Designing a small binder for a DUF7382 domain

The site on this DUF7382 domain-containing protein posed a problem of mixed chemistry. Its strands offered backbone hydrogen bonds and hydrophobic side chains, but these lay among glutamates and aspartates. A binder had to cover the greasy patches without leaving nearby charges stranded.

The target sequence was: MNMLSGLNGLAVSELDAKPDPEVIGAEQQTVEIGVIDADGNPVADATVVVKSDSARLGSIETATTGSDGQARLSINPGLGPNQDDGTLEIDIKPPSGSEFADKRENTRILVVSE

The starting design, a 67-residue minibinder, was: QIEFDDEYGKLLEVVDENGNKVLVSLYKNENGRPIGVAYAKSKEAKKLARKFFKQNKLIYIILFREQ

Here is the predicted structure of the unmutated complex.
Amino acid sequence: MNMLSGLNGLAVSELDAKPDPEVIGAEQQTVEIGVIDADGNPVADATVVVKSDSARLGSIETATTGSDGQARLSINPGLGPNQDDGTLEIDIKPPSGSEFADKRENTRILVVSE
Amino acid sequence: QIEFDDEYGKLLEVVDENGNKVLVSLYKNENGRPIGVAYAKSKEAKKLARKFFKQNKLIYIILFREQ
């Protein structure tokens, strides 16, 4: 019943293009990746794997979330000479012994050229 | 309920009543469950992303780089 009032608190618009470098750039950087479940709780001891898709990493990067659900990774994504954007693939493996220990979640993140 | 594209997800701009903004993308994985991604460069954007995804009951990740 109160879903409509919650939606009235936030304005959402679709972007037609990549308007600026708010997303991940094709450069050396450190990112903090927080993993949060559907109930809004941070997920500790999850394994985060960042790997090439159409954007390239020199190596797969892996980190485990701490008690606050955060993992820090150092990445240096690259794009080809004629490639304006690409994606990195992210796998999330839940902590061992958890209720979802054999479930992996997979998504992609955008990388854009400078 | 938000509709999702099963490509890379479309970029959405979420803005609260105070003018805080965060870019998000919503992506439907192979299992048909949507997964959120937020691109946040401030603590305020991080909090806004949490509020947005919690309202939508989504599993999500937040990519945080403080400026």
């Amino acid at each position: 019943m109160n879903m409509l009032s919650g939606l009235n608190g936030l304005a959402v618009s679709e972007l037609d293009a990549k308007p600026d470098p708010e997303v991940i750039g094709a450069e050396q950087q450190t990112v903090e990746i927080g993993v949060i479940d559907a109930d809004g709780n941070p997920v500790a001891d999850a394994t985060v794997v960042v790997k090439s898709d159409s954007a390239r990493l020199g190596s797969i990067e892996t980190a485990t979330t701490g008690s606050d659900g955060q993992a820090r990774l150092s990445i240096n994504p690259g794009l080809g000479p004629n490639q304006d954007d690409g994606t990195l693939e992210i796998d999330i493996k839940p902590p061992s012994g958890s209720e979802f220990a054999d479930k992996r979640e997979n998504t992609r993140i955008l990388v854009v050229s400078e | 309920q938000i509709e999702f594209d099963d490509e890379y997800g479309k970029l959405l701009e979420v803005v609260d009543e105070n003018g805080n903004k965060v870019l998000v993308s919503l992506y439907k994985n192979e299992n048909g469950r949507p997964i959120g991604v937020a691109y946040a460069k401030s603590k305020e954007a991080k909090k806004l992303a949490r509020k947005f995804f919690k309202q939508n009951k989504l599993i999500y990740i937040i990519l945080f780089r403080e400026q």

All structures and changes in binding described here were computed, and none was checked by measurement. A script chose the edits, always in the binder, and each candidate was compared with the parent, the best design up to that point.

1. Val37Asn/Phe64Tyr changed a third-strand valine that lay against target Thr107 and Ile109, and a fourth-strand phenylalanine whose backbone paired with target Glu32. The candidate ranked worse. The binder moved, bringing Asn37 to target Glu22 and pairing Tyr64 with target Thr30. Lost hydrophobic contact may have contributed, though neither edit was tested alone.

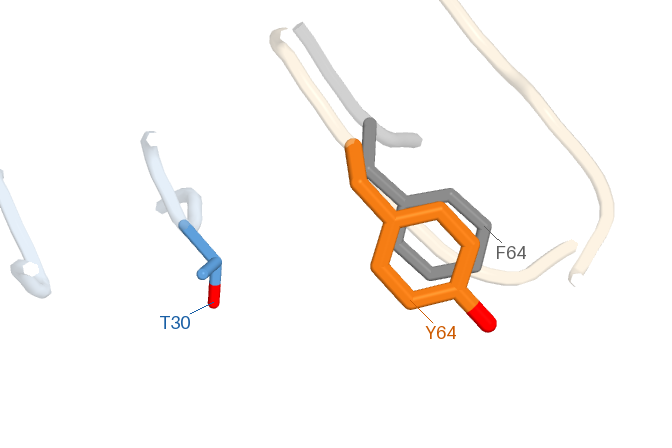
Phe64Tyr near target Thr30, with the old binder overlaid on the new pose; close-ups show old side chains in gray, new ones in orange and target residues in blue. Only one of the repeated predictions is pictured each time, with dashes for its possible hydrogen bonds; only those that persist from model to model count as bonds in the text.

2. Tyr8Asn/Leu12Gln/Ile35Leu altered loop residue Tyr8, which touched target Thr87, Arg108 and Leu110; first-strand Leu12, against target Val12 and Glu14; and third-strand Ile35, against target Glu105 and Thr107. The set was predicted to be severely damaging. No reliable complex emerged, plausibly because two amides replaced largely hydrophobic surfaces.

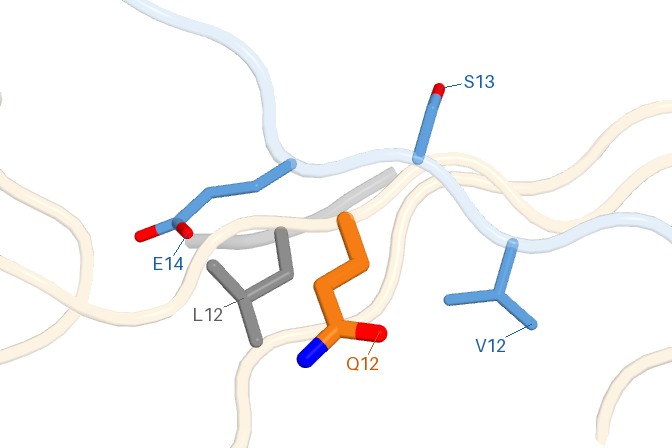
Leu12Gln beside target Val12, Ser13 and Glu14.

3. Leu12Pro/Ile59Leu/Tyr60Met changed Leu12 again, along with loop residue Ile59, beside target Asp37 and Ala38, and fourth-strand Tyr60, paired with target Ile36. This was computed to be highly unfavorable, and the binder's placement became uncertain. Proline lacks an amide hydrogen and fits strands poorly, so it may have disturbed the neighboring backbone pairing.

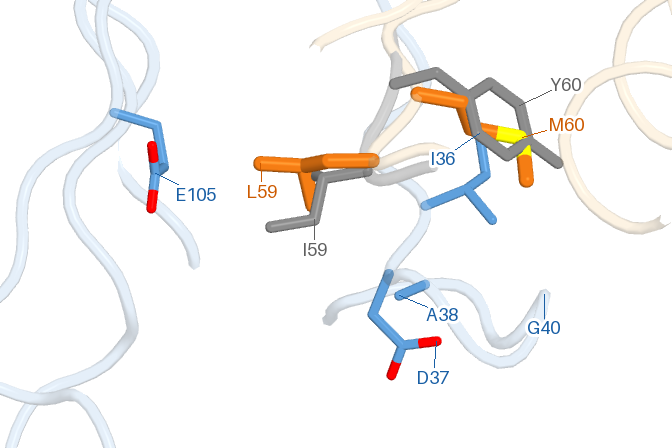
Ile59Leu/Tyr60Met overlaid on the parent's pose, near target Ile36, Asp37 and Ala38.

4. Ile59Ser/Leu63Gln replaced that same loop isoleucine and a fourth-strand leucine resting on target Ile33 and Ile109. The candidate ranked far worse and had no dependable binding position. Two hydrophobic contacts had been given up, apparently without compensation in this sequence.

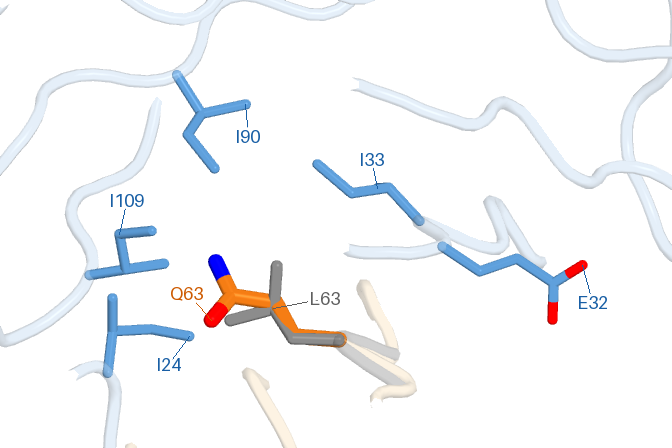
Leu63Gln overlaid on the parent's pose, among target Ile24, Ile33, Ile90 and Ile109.

5. Leu23Glu/Arg33Asn/Gln55Glu involved second-strand Leu23, touching target Leu15 and Glu22; loop residue Arg33, salt-bridged to target Glu105; and helical Gln55, which grazed target Leu10. The edits were expected to reduce affinity. The binder shifted and Glu55 hydrogen-bonded to target Asn8, but Asn33 found no lasting partner and Glu23 kept only target Leu15. Losing the salt bridge and placing an acid near an acidic loop were both plausible costs.

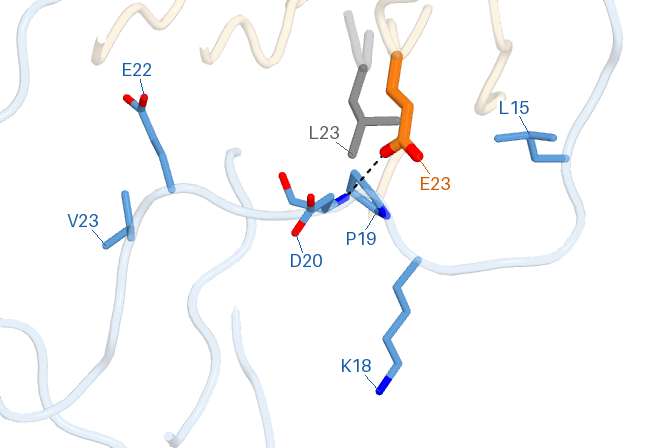
Leu23Glu near target Leu15, Asp20 and Glu22.

6. Leu11Arg/Leu58Ile/Ile61Tyr changed three aliphatic residues. Leu11 paired with target Leu15 and touched target Val23 and Leu110, Leu58 skimmed target Ile36 to Ala38, and fourth-strand Ile61 nestled among target Ile33, Ile90 and Ile92. The prediction was strongly unfavorable, leaving the complex unresolved. A charge or a bulky phenol may have fitted those hydrophobic surroundings poorly.

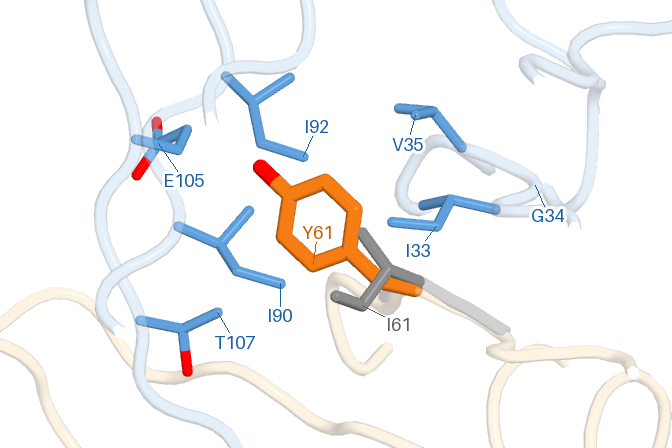
Ile61Tyr overlaid on the parent's pose, among target Ile33, Ile90 and Ile92.

7. Lys46Leu/Ile59Ser/Leu63Gln repeated the edits of candidate 4 and also replaced a helical lysine salt-bridged to target Glu32. It ranked far better and became the parent. Leu46 only brushed that glutamate, which binder Arg50 now engaged. Ser59 hydrogen-bonded to the backbone of target Ile36, and Gln63 to target Gln29 and the backbone of target Leu110. The fourth strand had also slid, pairing Tyr60 with target Gly34. Lys46Leu alone separated this candidate from candidate 4, so it was decisive in this background. Perhaps releasing the lysine allowed an alignment in which the polar pair found partners.

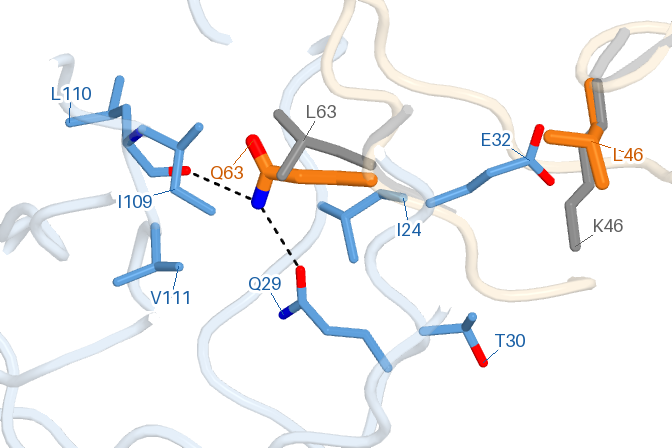
Leu63Gln/Lys46Leu near target Gln29, Glu32, Ile109 and Leu110, with the old binder overlaid on the new pose.

8. Asn29Arg/Leu58Val edited two loop residues in only glancing contact with target Glu105 and Ile36, respectively. They were predicted to be very damaging, and no trustworthy arrangement was found. Such light contacts did not explain the loss, but a positive charge near a glutamate evidently guaranteed nothing.

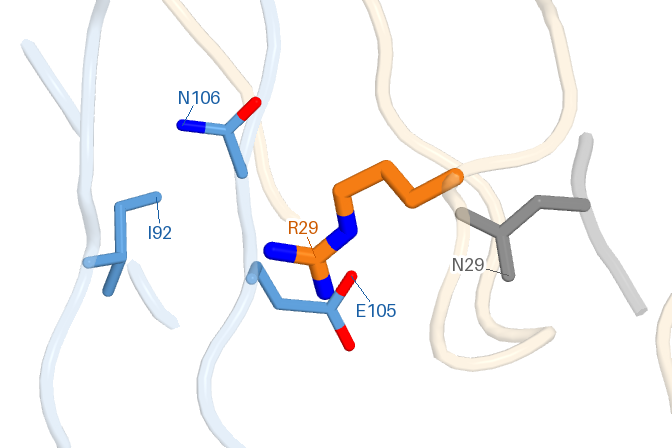
Asn29Arg overlaid on the parent's pose, near target Ile92, Glu105 and Asn106.

9. Arg33Asn/Ser59Ile replaced two residues that hydrogen-bonded to the backbone of target Ile36; the arginine also touched target Asp37 and salt-bridged to target Glu105. Affinity was expected to fall sharply, and the binder had no well-defined position. Restoring the original isoleucine removed a hydroxyl, while asparagine lacked arginine's reach and charge, so both polar anchors may have gone.

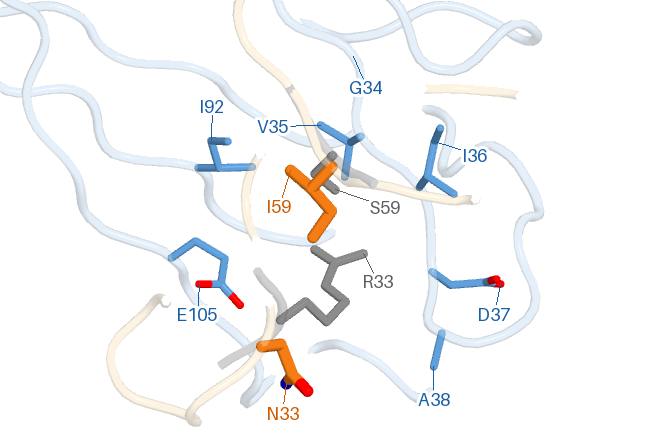
Arg33Asn/Ser59Ile overlaid on the parent's pose, near target Ile36, Asp37 and Glu105.

10. Lys57Tyr/Tyr60His changed a loop lysine beside target Asp39 and Gly40, and the tyrosine that now lay along target Glu32 to Gly34, hydrogen-bonding to target Glu32 and Gln70. The candidate ranked much worse, with its docking in doubt. The shorter histidine may have missed those partners, and a favorable charge near the aspartate was also lost.

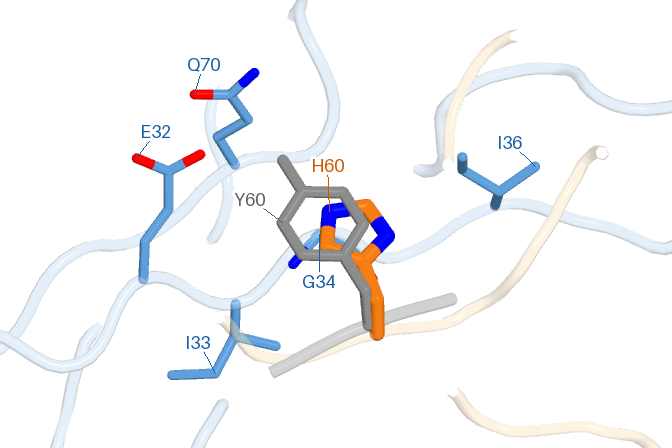
Tyr60His overlaid on the parent's pose, near target Glu32, Gly34 and Gln70.

11. Ile61Lys/Gln63Ile replaced the isoleucine against target Ile90 and Ile109, and the glutamine bonded to target Gln29 and the backbone of target Leu110. The pair was computed to be deeply unfavorable and yielded no credible complex. Lysine would have brought charge into a hydrophobic patch, and isoleucine could not supply the glutamine's hydrogen bonds.

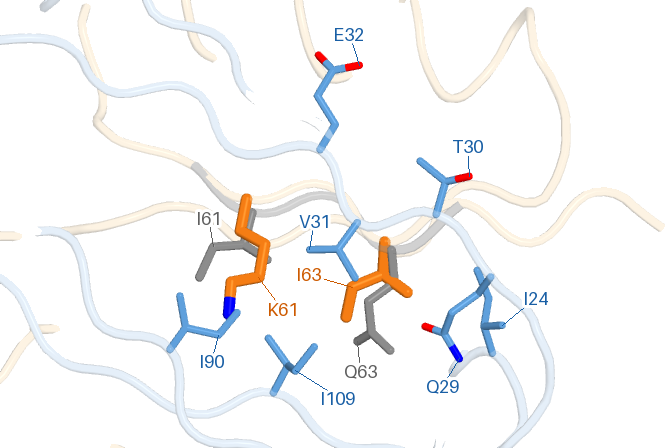
Ile61Lys/Gln63Ile overlaid on the parent's pose, near target Gln29, Ile90 and Ile109.

12. Lys28Glu/Lys41Ala exchanged two loop lysines, the first without a persistent partner and the second against target Val23. A large reduction in affinity was predicted, and the binding geometry became unreliable. The contacts offered little explanation, although a more negative binder might have suited this acidic surface less well.

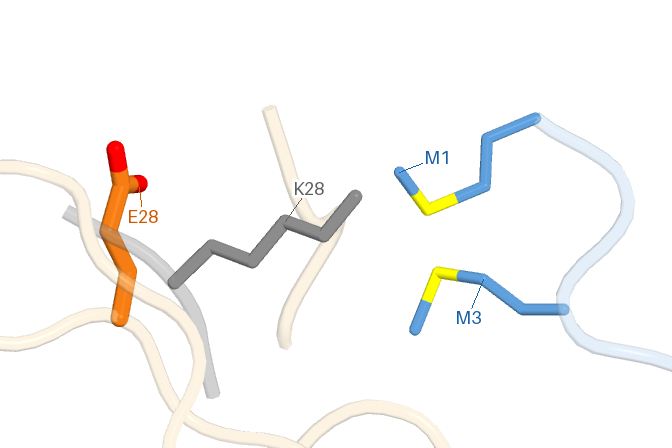
Lys28Glu overlaid on the parent's pose, with target Met1 and Met3.

13. Leu23Arg/Gln55Glu changed a leucine that now just reached target Leu15 and a glutamine lying against target Leu7 and Asn8. The edits were expected to enhance affinity, and this candidate became the parent. Arg23 rested on target Leu15, Glu55 added a hydrogen bond to target Asn8, and binder Ser25 gained one to the backbone of target Glu22. Arginine may have suited the nearby acidic loop. Glu55 had made the same bond in candidate 5, so that bond alone did not ensure a gain.

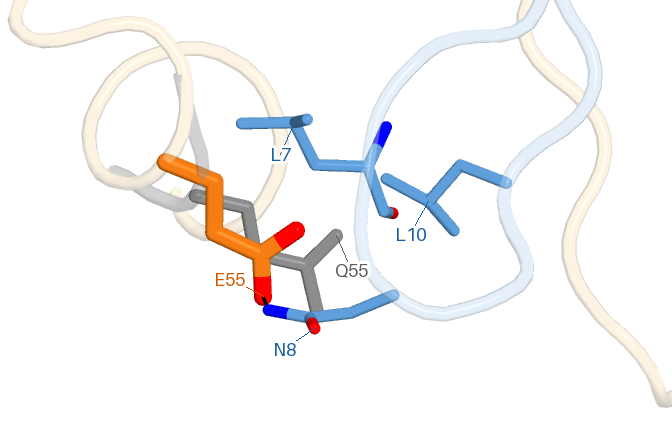
Gln55Glu beside target Leu7, Asn8 and Leu10.

14. Ile2Glu/Glu55Arg altered an isoleucine with no regular target contact and the glutamate bonded to target Asn8. This ranked far below the parent, and the binder could not be placed with confidence. Arginine may have broken that hydrogen bond, though an effect of Glu2 on the binder itself could not be excluded.

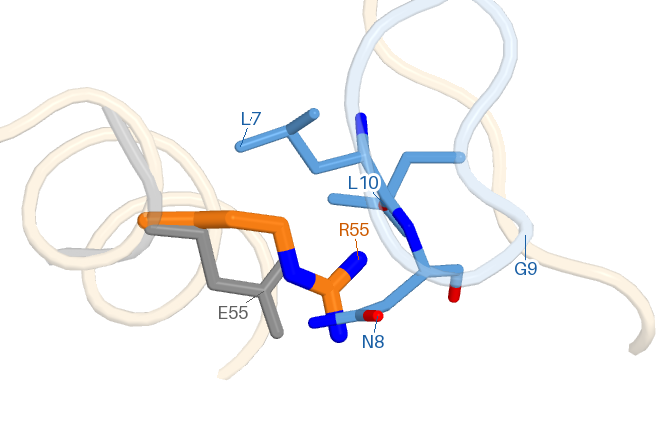
Glu55Arg overlaid on the parent's pose, near target Leu7, Asn8 and Leu10.

15. Glu17Asn/Asn31Arg/Phe64Met edited loop residue Glu17, against target Gly9; loop residue Asn31, bonded to the backbone of target Arg104; and Phe64, now at the fringe of target Thr30. The combination was computed to be unfavorable. Met64 paired with target Thr30 and touched target Val31, Glu32 and Arg72. However, Asn17 drew back, Arg31 disengaged, and binder Lys10 lost its salt bridge to target Glu14. These scattered losses probably outweighed the local gain.

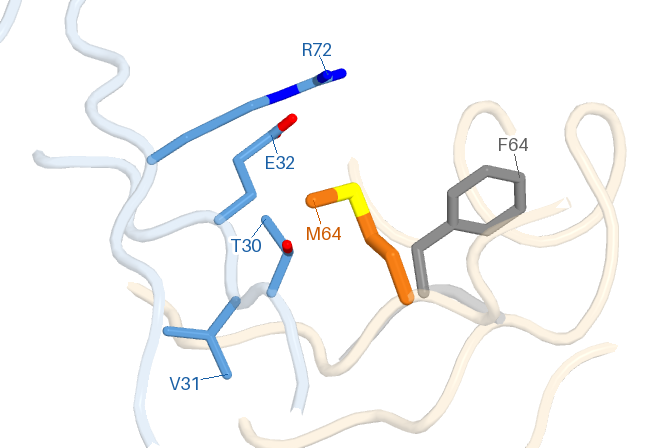
Phe64Met beside target Thr30, Val31, Glu32 and Arg72.

16. Glu3Phe/Lys57Arg/Tyr60Phe changed a glutamate with no fixed partner, the lysine along target Ala38 to Gly40, and the tyrosine hydrogen-bonded to target Glu32. The edits were predicted to be highly damaging, with no convincing bound structure. Phenylalanine kept the ring but lacked the hydroxyl, suggesting a role for that group, although the other edits clouded the inference.

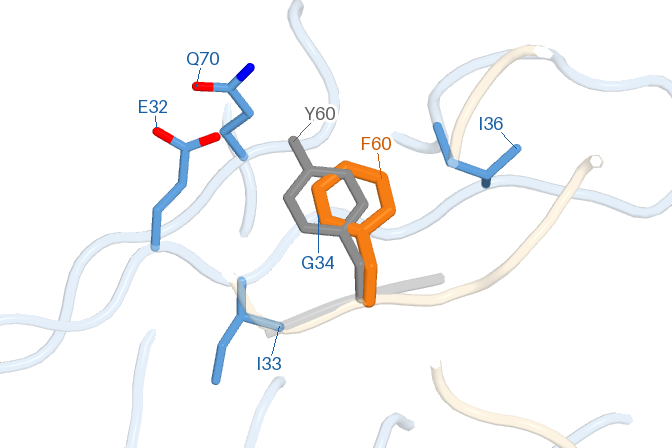
Tyr60Phe overlaid on the parent's pose, near target Glu32, Gly34 and Gln70.

17. Leu12Met/Val24Thr/Val37Pro touched three strands: Leu12 lay on target Val12 and Glu14, Val24 grazed target Glu22, and Val37 rested against that same glutamate. The candidate ranked far worse, and its association with the target was uncertain. Proline within a strand was the likeliest cause, though it was not isolated.

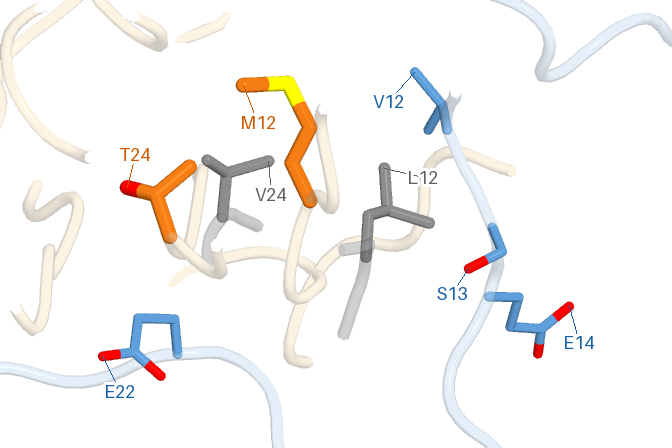
Leu12Met/Val24Thr overlaid on the parent's pose, near target Val12, Glu14 and Glu22.

The best design overall was candidate 13, carrying Leu23Arg/Lys46Leu/Gln55Glu/Ile59Ser/Leu63Gln. It ranked far better than the start, and its interface was predicted with confidence.

Its sequence was: QIEFDDEYGKLLEVVDENGNKVRVSLYKNENGRPIGVAYAKSKEALKLARKFFKENKLSYIIQFREQ

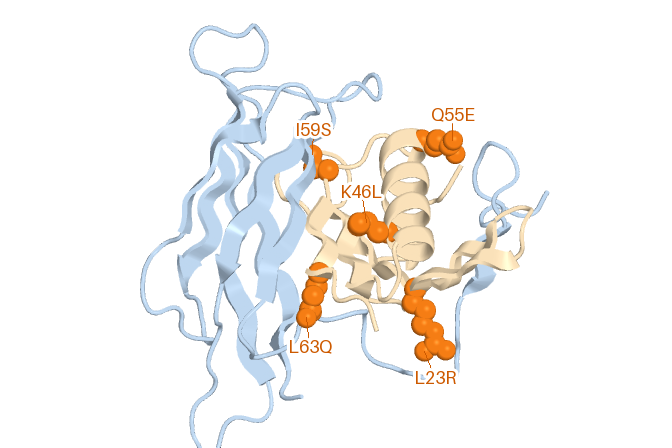
The final complex, with the target in pale blue, the binder in pale orange and the side chains that differ from the start as orange spheres.

The predictions favored a binder that paired with two target strands. Binder Leu11, Glu13 and Val15 made backbone hydrogen bonds along target Ala11 to Leu15, while Tyr60 and Ile62 paired with target Gly34 and Glu32. Hydrophobic side chains supported this frame: Leu12, Val14, Leu48 and Phe52 covered target Leu10 and Val12, Ile61 met the target's isoleucine cluster, and Tyr27 lay across target Pro21 and Arg108 to Leu110.

Around that frame, the predictions favored well-matched polar groups. Binder Lys10, Arg50 and Arg65 answered target Glu14, Glu32 and Glu27, while Glu55, Ser59, Tyr60 and Gln63 supplied hydrogen bonds. Serine at binder position 59 and glutamine at 63 were favored only alongside leucine at 46, and arginine at 23 came together with glutamate at 55.

The disfavored candidates suggested avoiding proline in strands, charged or bulky residues at binder positions 11 and 61, and loss of the Tyr60 hydroxyl or the Arg33 side chain. Because every candidate combined edits, these cautions remained inferences about predicted binding.